The target is an Hsp20/alpha crystallin family protein from Phaeodactylibacter sp.

Target sequence: MKIRCTANHLRFRLRKSDVEELSRRQHVRENILIAPGQSLSFELTIAPVGAFQSSFQDGLLRISLPAAVVRHWIETEEVGIEGRQLLDEGQILDILIEKDFPCKHQPQEEKGDTFQELAGR

Starting minibinder: GEEFIIVIIIILSSLSALFYAGYRPERHEDKNGATIWYFYDRKGRLVMIFYKPKDEDYFDLDFIRYQ

Predicted complex (target, then binder):
Amino acid sequence: MKIRCTANHLRFRLRKSDVEELSRRQHVRENILIAPGQSLSFELTIAPVGAFQSSFQDGLLRISLPAAVVRHWIETEEVGIEGRQLLDEGQILDILIEKDFPCKHQPQEEKGDTFQELAGR
Amino acid sequence: GEEFIIVIIIILSSLSALFYAGYRPERHEDKNGATIWYFYDRKGRLVMIFYKPKDEDYFDLDFIRYQ
């Protein structure tokens, strides 16, 4: 999956395979080694929550998602779902999760694993 | 946000440790001054691209999966 990170915004772009894994396993995770014995991980998980929630512990950034919201998004042509997490000091984290469109500037990207049918919408 | 700044700092400060551990990320600078890192697995396959524009407050992670 692709992740854009800013100060107050997280944008996750999921390929078809990422969406299928999320639906089947109730979670999808990316992992990178950043130091000896240490990893940085990003995870989307379906959980018993009423709204989007974020946490960061032990190098794992986890976004917990309401099941009904994810089911509707997976089962329809809806491109994306959005939520907000209230943080300390009145700050807000905006979280956007979208189906990924083909990118013409990344030729190694498999076009069959992107949501090509949504690109003209 | 300050948590994403911490993540950026962790990534940048850990790049020399990745090289020492036998991981060989490749650093590039594009024509616009953006910083690009290519991360490889132990089989030499590209698994992640880090992209940071010079004068922007965001970074991109592109995780590449092989079928």

Every structure and verdict here comes from prediction rather than measurement.

## Round 1: F4L

We begin with F4L, in the binder's first helix, and the predicted verdict is inconsequential. The phenylalanine rests against target T6 and A7, while leucine finds no lasting partner. So the ring seems dispensable in this setting. The starting design remains the parent sequence, the one we build on and compare against.

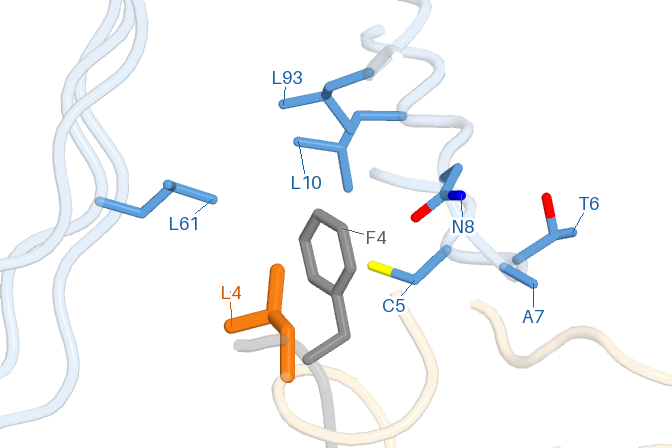
F4L near target C5, T6 and A7, with the old side chain in gray, the new one in orange and target residues in blue. The close-ups each come from a single predicted structure, whose polar contacts are dashed; the description keeps to bonds found in a majority of the models.

## Round 2: I11V

In the I11V variant, modelled recognition of the target is intact. This helix position only grazes target L40, with either isoleucine or valine, so trimming one carbon probably gives up very little. We keep the parent sequence.

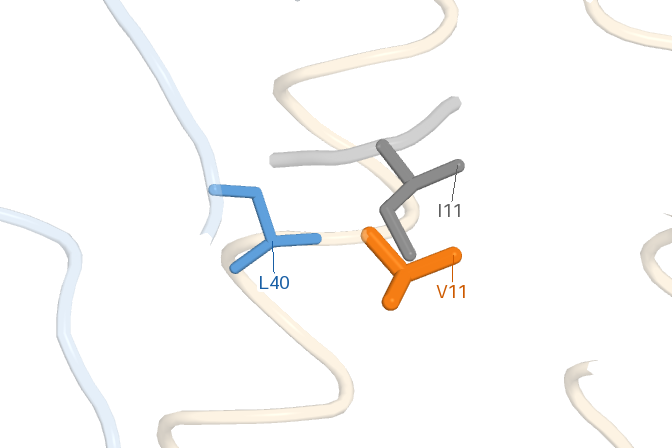
I11V beside target L40.

## Round 3: F63H

Think of F63H, in the binder's fourth strand, as a large downgrade to predicted binding. F63 makes backbone hydrogen bonds to target M1 and R15, and lies against target E30 and F42. With histidine, the binder cannot be placed reliably, so we have no new contacts to read. A smaller, more polar ring may be a poor partner for the target's phenylalanine. F63 stays.

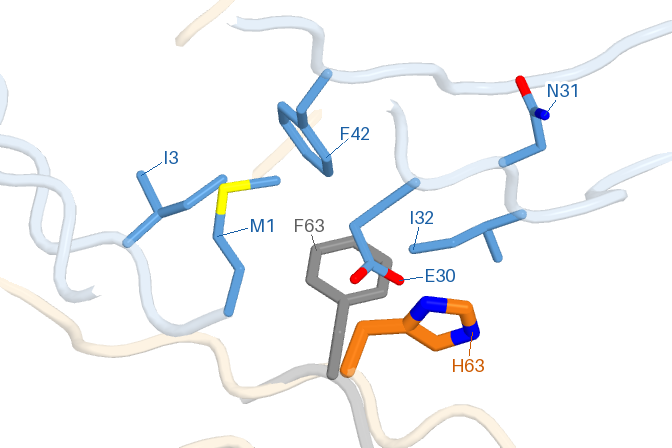
F63H with target M1, E30, I32 and F42.

## Round 4: Y23M

Our next mutant is Y23M, and its computed classification is affinity-neutral. From a binder loop, tyrosine leans on target L33, and methionine does the same. That contact appears to need only some nonpolar surface, which either can supply. With nothing gained, we leave the change behind.

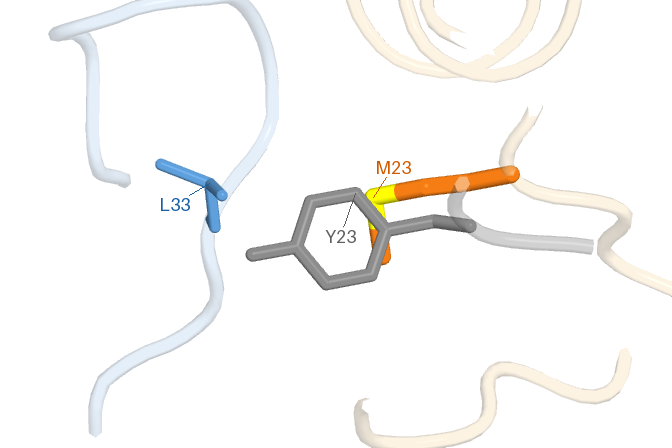
Y23M next to target L33.

## Round 5: E3I

E3I, near the start of the helix, is predicted to be a major improvement. The glutamate has no stable contact with the target. Isoleucine reaches target L10 and L61, and one turn along the helix, binder V7 picks up target F42.

The likely lesson is that these two leucines offer a hydrophobic surface that a charged side chain cannot use, and isoleucine shields it from water. We carry E3I forward into the parent sequence.

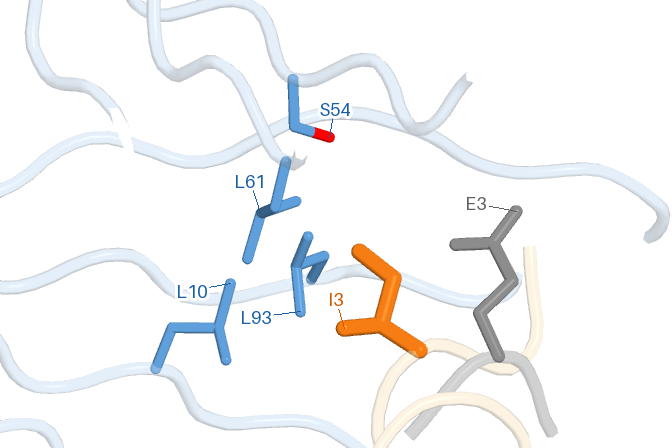
E3I among target L10, S54, L61 and L93.

## Round 6: L18F

Farther along the helix we try L18F, and the computed verdict is detrimental. Leucine touches target L33 and I34, and so does phenylalanine, so the contacts alone don't explain the loss. Perhaps the broad, rigid ring fits that surface less comfortably. We keep leucine.

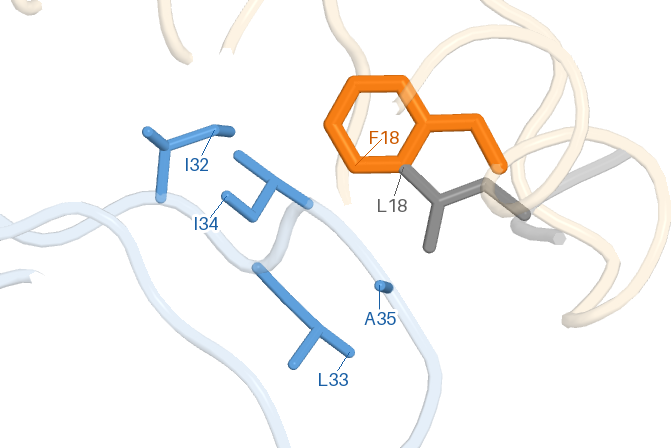
L18F alongside target I32, L33, I34 and A35.

## Round 7: F63Y

In the F63Y variant, predicted recognition of the target is far poorer. Tyrosine preserves the strand's hydrogen bonds to target M1 and R15 and still meets E30 and F42, but it trades target I32 for target I3. Elsewhere, binder F4 loses target A7, and binder A21 loses target P36.

Notice that we have added only a hydroxyl. Taken with histidine, this suggests that the site disfavors polar groups on the ring, which are costly to take out of water. The parent sequence stands.

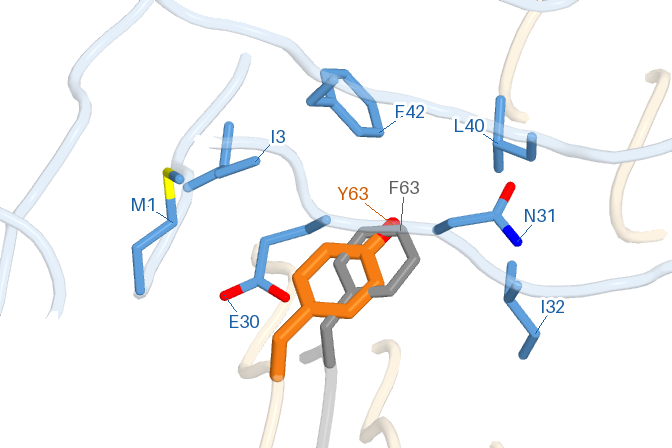
F63Y amid target M1, I3, E30, I32 and F42.

## Round 8: L18V

Think of L18V as a downgrade to modelled binding. Where leucine reaches from the helix to target L33 and I34, valine holds on to nothing, plausibly because it lacks the reach. Binder Y20 now meets target A35 and P36, while binder A21 lets go of P36. That exchange apparently doesn't cover the loss, and we drop the change.

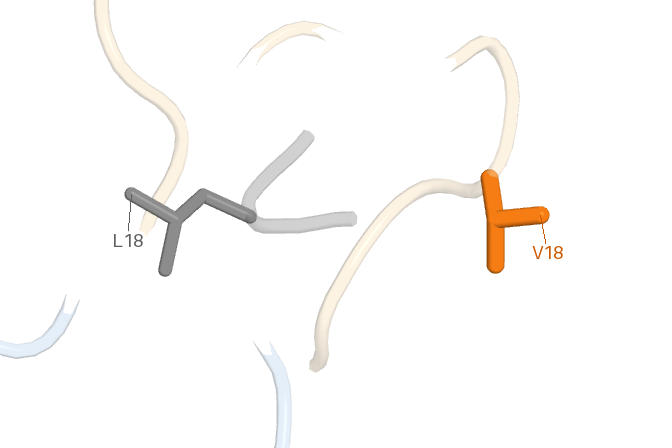
L18V with the old binder overlaid on the new pose, and no target residue near enough to draw.

## Round 9: F4P

For the mutant F4P, the predicted classification is strongly affinity-reducing. In the current parent sequence, F4 lies along target C5, T6 and A7; proline touches A7 and L93. Contacts change along the helix, too. Binder V7 swaps target F42 for F56, binder I11 gains F42, and binder I10 and L18 lose target I34 and L33, respectively.

Remember that leucine is tolerated here in the starting design. That points to proline itself, which lacks a backbone NH and may distort the beginning of the helix. We keep F4.

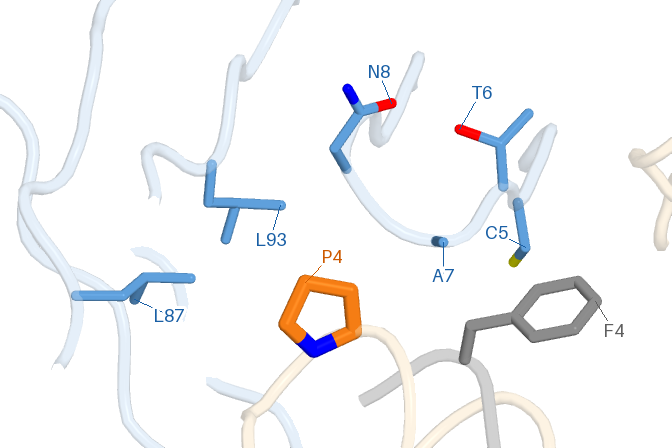
F4P near target C5, T6, A7 and L93.

## Round 10: F59M

F59M, in the fourth strand, is expected to be a setback. Both residues form a backbone hydrogen bond with target C5 and sit against it. The visible loss is elsewhere, between binder A21 and target P36, so the contacts offer little explanation. A flat ring may support the strand pairing better than a flexible chain does. F59 stays.

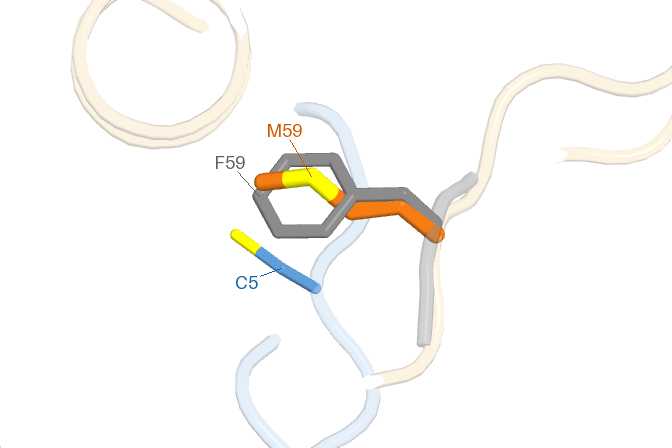
F59M beside target C5.

## Round 11: L61W

On the same strand we try L61W, and the predicted verdict is severely detrimental. The backbone hydrogen bond to target I3 survives, but the side chain leaves target F42 for I32, and the binder shifts position. Binder A17 gains target I34, while binder I3, V7 and I10 lose target L61, F42 and I34, respectively.

Tryptophan is probably too bulky for this space, and making room for it seems to disturb the helix's contacts. We stay with the parent sequence.

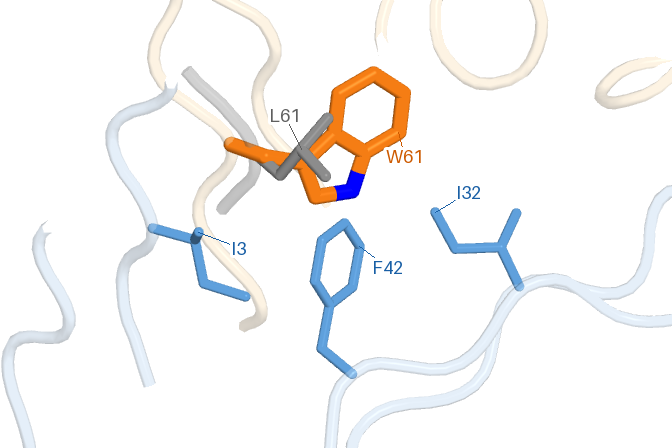
L61W with target I3, I32 and F42.

## Round 12: L18I

In the L18I variant, computed recognition of the target is poorer. Leucine's contacts with target L33 and I34 disappear, and isoleucine forms no steady replacement. These two residues are isomers, so shape is the likely issue: like valine, isoleucine branches close to the backbone, whereas leucine carries its fork farther out. We keep L18.

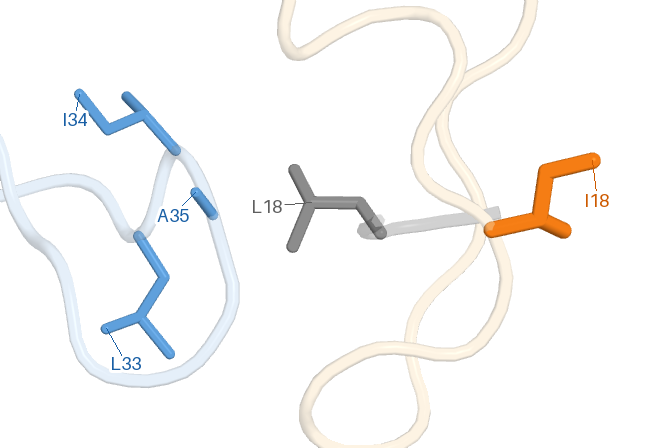
L18I near target L33, I34 and A35.

## Round 13: L61F

Think of L61F as a downgrade to expected binding. Phenylalanine retains the strand's hydrogen bond to target I3 and its contact with F42, and it also presses against target I3, C5 and L40. Binder F63 gains target I3 as well. But binder V7 loses target F42, and binder I10 and I11 both lose target L40.

As with tryptophan, a larger residue on the strand seems to take room at the helix's expense. Extra contacts at one position need not help the whole interface, and we set this change aside.

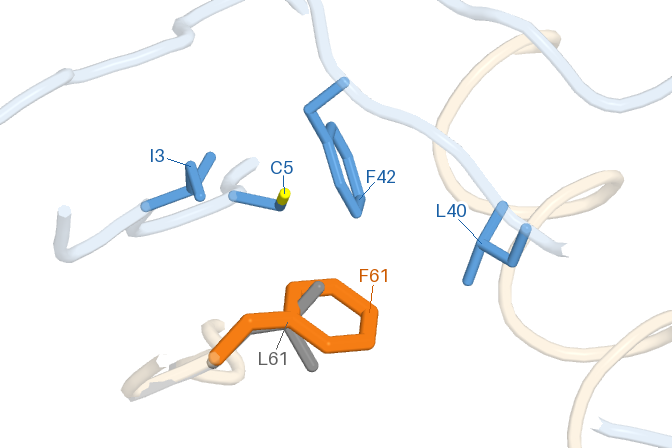
L61F among target I3, C5, L40 and F42.

## Round 14: D60G

Next is the mutant D60G, classified in the predictions as strongly affinity-reducing. This strand aspartate lies against target R4 and forms a salt bridge with it; glycine merely brushes target I3 and R4. Binder L18 moves from target L33 and I34 to I32, target F56 passes from binder I10 to binder I3, and binder L46 meets target Q108.

We have removed a charge pair and also made a strand more flexible. Either could be costly, and this change cannot separate them. D60 stays.

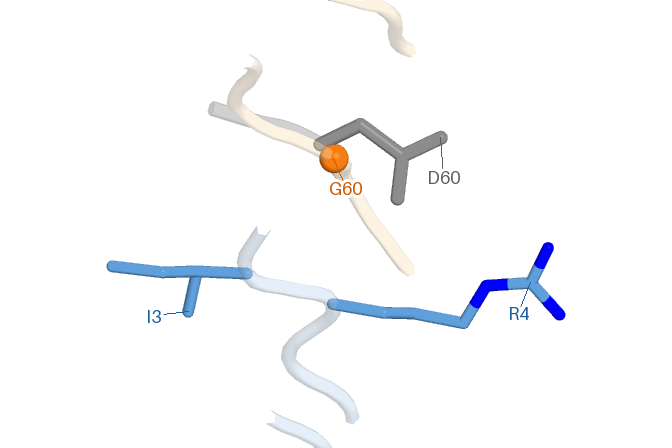
D60G beside target I3 and R4.

## Round 15: S14E

S14E, midway along the helix, is predicted to be a setback. Glutamate touches target I34 just as serine does, but binder I10 and I11 lose target L40, and binder L18 loses target L33. A longer, charged side chain probably sits awkwardly on this nonpolar surface and loosens its neighbors. We keep serine.

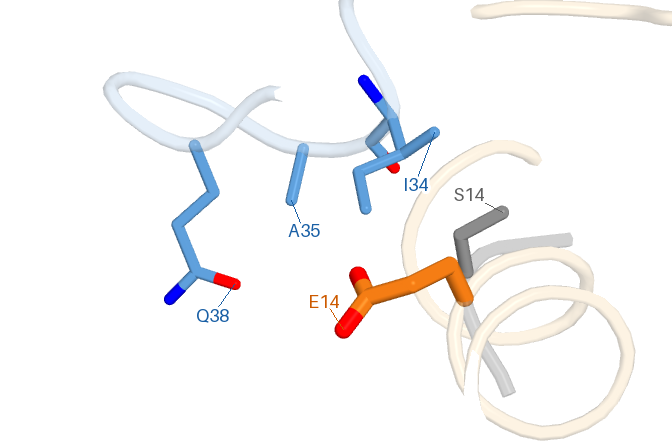
S14E near target I34, A35 and Q38.

## Round 16: I6R

Now we try I6R, also in the helix, and the computed verdict is beneficial. Isoleucine rests on target F56. Arginine keeps that contact and adds a hydrogen bond to the F56 backbone. Binder V7 also gains F56, while binder I10 loses it and binder F4 loses target A7.

Arginine plausibly does two jobs here, with its hydrocarbon stem providing packing and its tip donating a hydrogen bond. I6R joins E3I in the parent sequence.

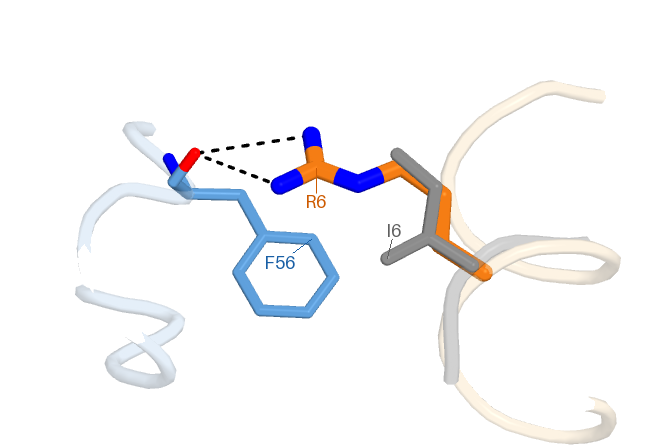
I6R next to target F56.

## Round 17: L18M

In the L18M variant, modelled recognition of the target is poorer. Methionine gives up target L33 and I34 for I32, and on the same helix, binder I10 trades target I34 for F56. Having seen phenylalanine, valine and isoleucine here, we can infer that this spot prefers leucine's particular shape over nonpolar character alone. The change is not carried forward.

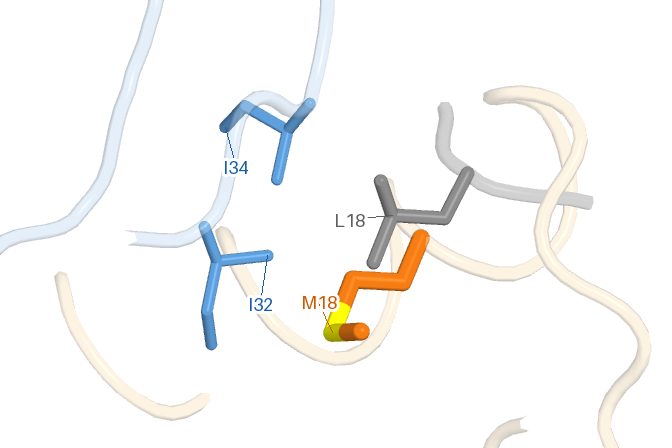
L18M with target I32 and I34, and the old binder overlaid on the new pose.

## Round 18: F59L

Think of F59L as a downgrade to predicted binding. Leucine keeps the strand's backbone hydrogen bond with target C5 but no longer nestles against that residue, and the binder settles differently. Binder G1 loses its hydrogen bond to target A7, and binder I3 loses target L10 and L61. Meanwhile, binder F4 finds target F56 and L61, and binder I8 finds target F42.

Together with methionine, this suggests that the aromatic ring helps seat this end of the strand. We keep F59.

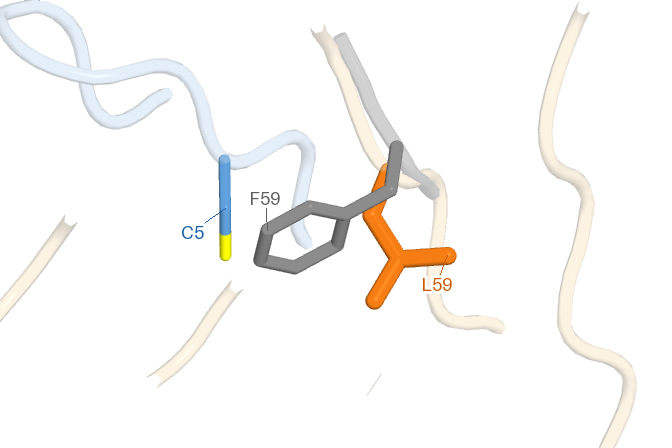
F59L beside target C5.

## What this target wants

Our best design carries E3I and I6R. It is predicted to be far better than the start, and its interface is modelled with confidence.

Final sequence: GEIFIRVIIIILSSLSALFYAGYRPERHEDKNGATIWYFYDRKGRLVMIFYKPKDEDYFDLDFIRYQ

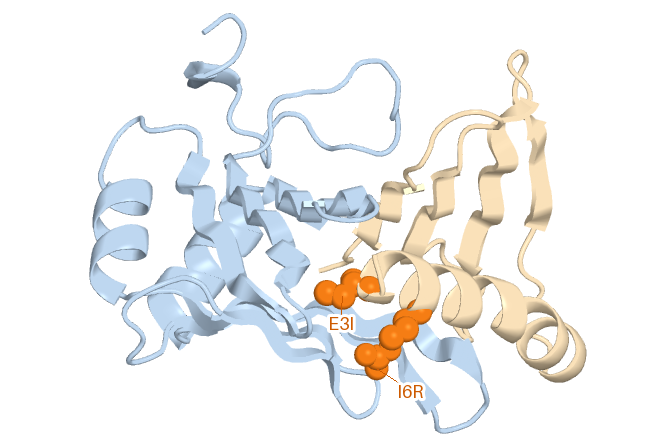
The whole final complex, with the target in pale blue, the binder in pale orange and the side chains from E3I and I6R as orange spheres.

So what do we take away? The predictions favor a binder strand that pairs through the backbones of F59, L61 and F63 with target C5, I3 and M1. Among the residues tried, they prefer phenylalanine at 59 and 63, leucine at 61, and aspartate at 60, opposite target R4. Binder D62 also forms a salt bridge with target R15, as does binder R65 with target D18, E21 and E30, though no round tests those positions.

Beside that strand, they favor a helix with a largely nonpolar face. That means isoleucine at binder position 3 to cover target L10 and L61, arginine at 6 to pack and hydrogen-bond with target F56, the small serine at 14 against target I34, and leucine at 18 for target L33 and I34. Binder positions 4, 11 and 23 look more forgiving, each accepting a nonpolar substitute in the starting design.

And they steer us away from polar rings at binder position 63, extra bulk at 61, glycine at 60, losing the ring at 59, reshaping the leucine at 18, glutamate at 14 and proline at 4. The helix and strand share one hydrophobic surface on the target, so we should judge a change to either by what it does to both.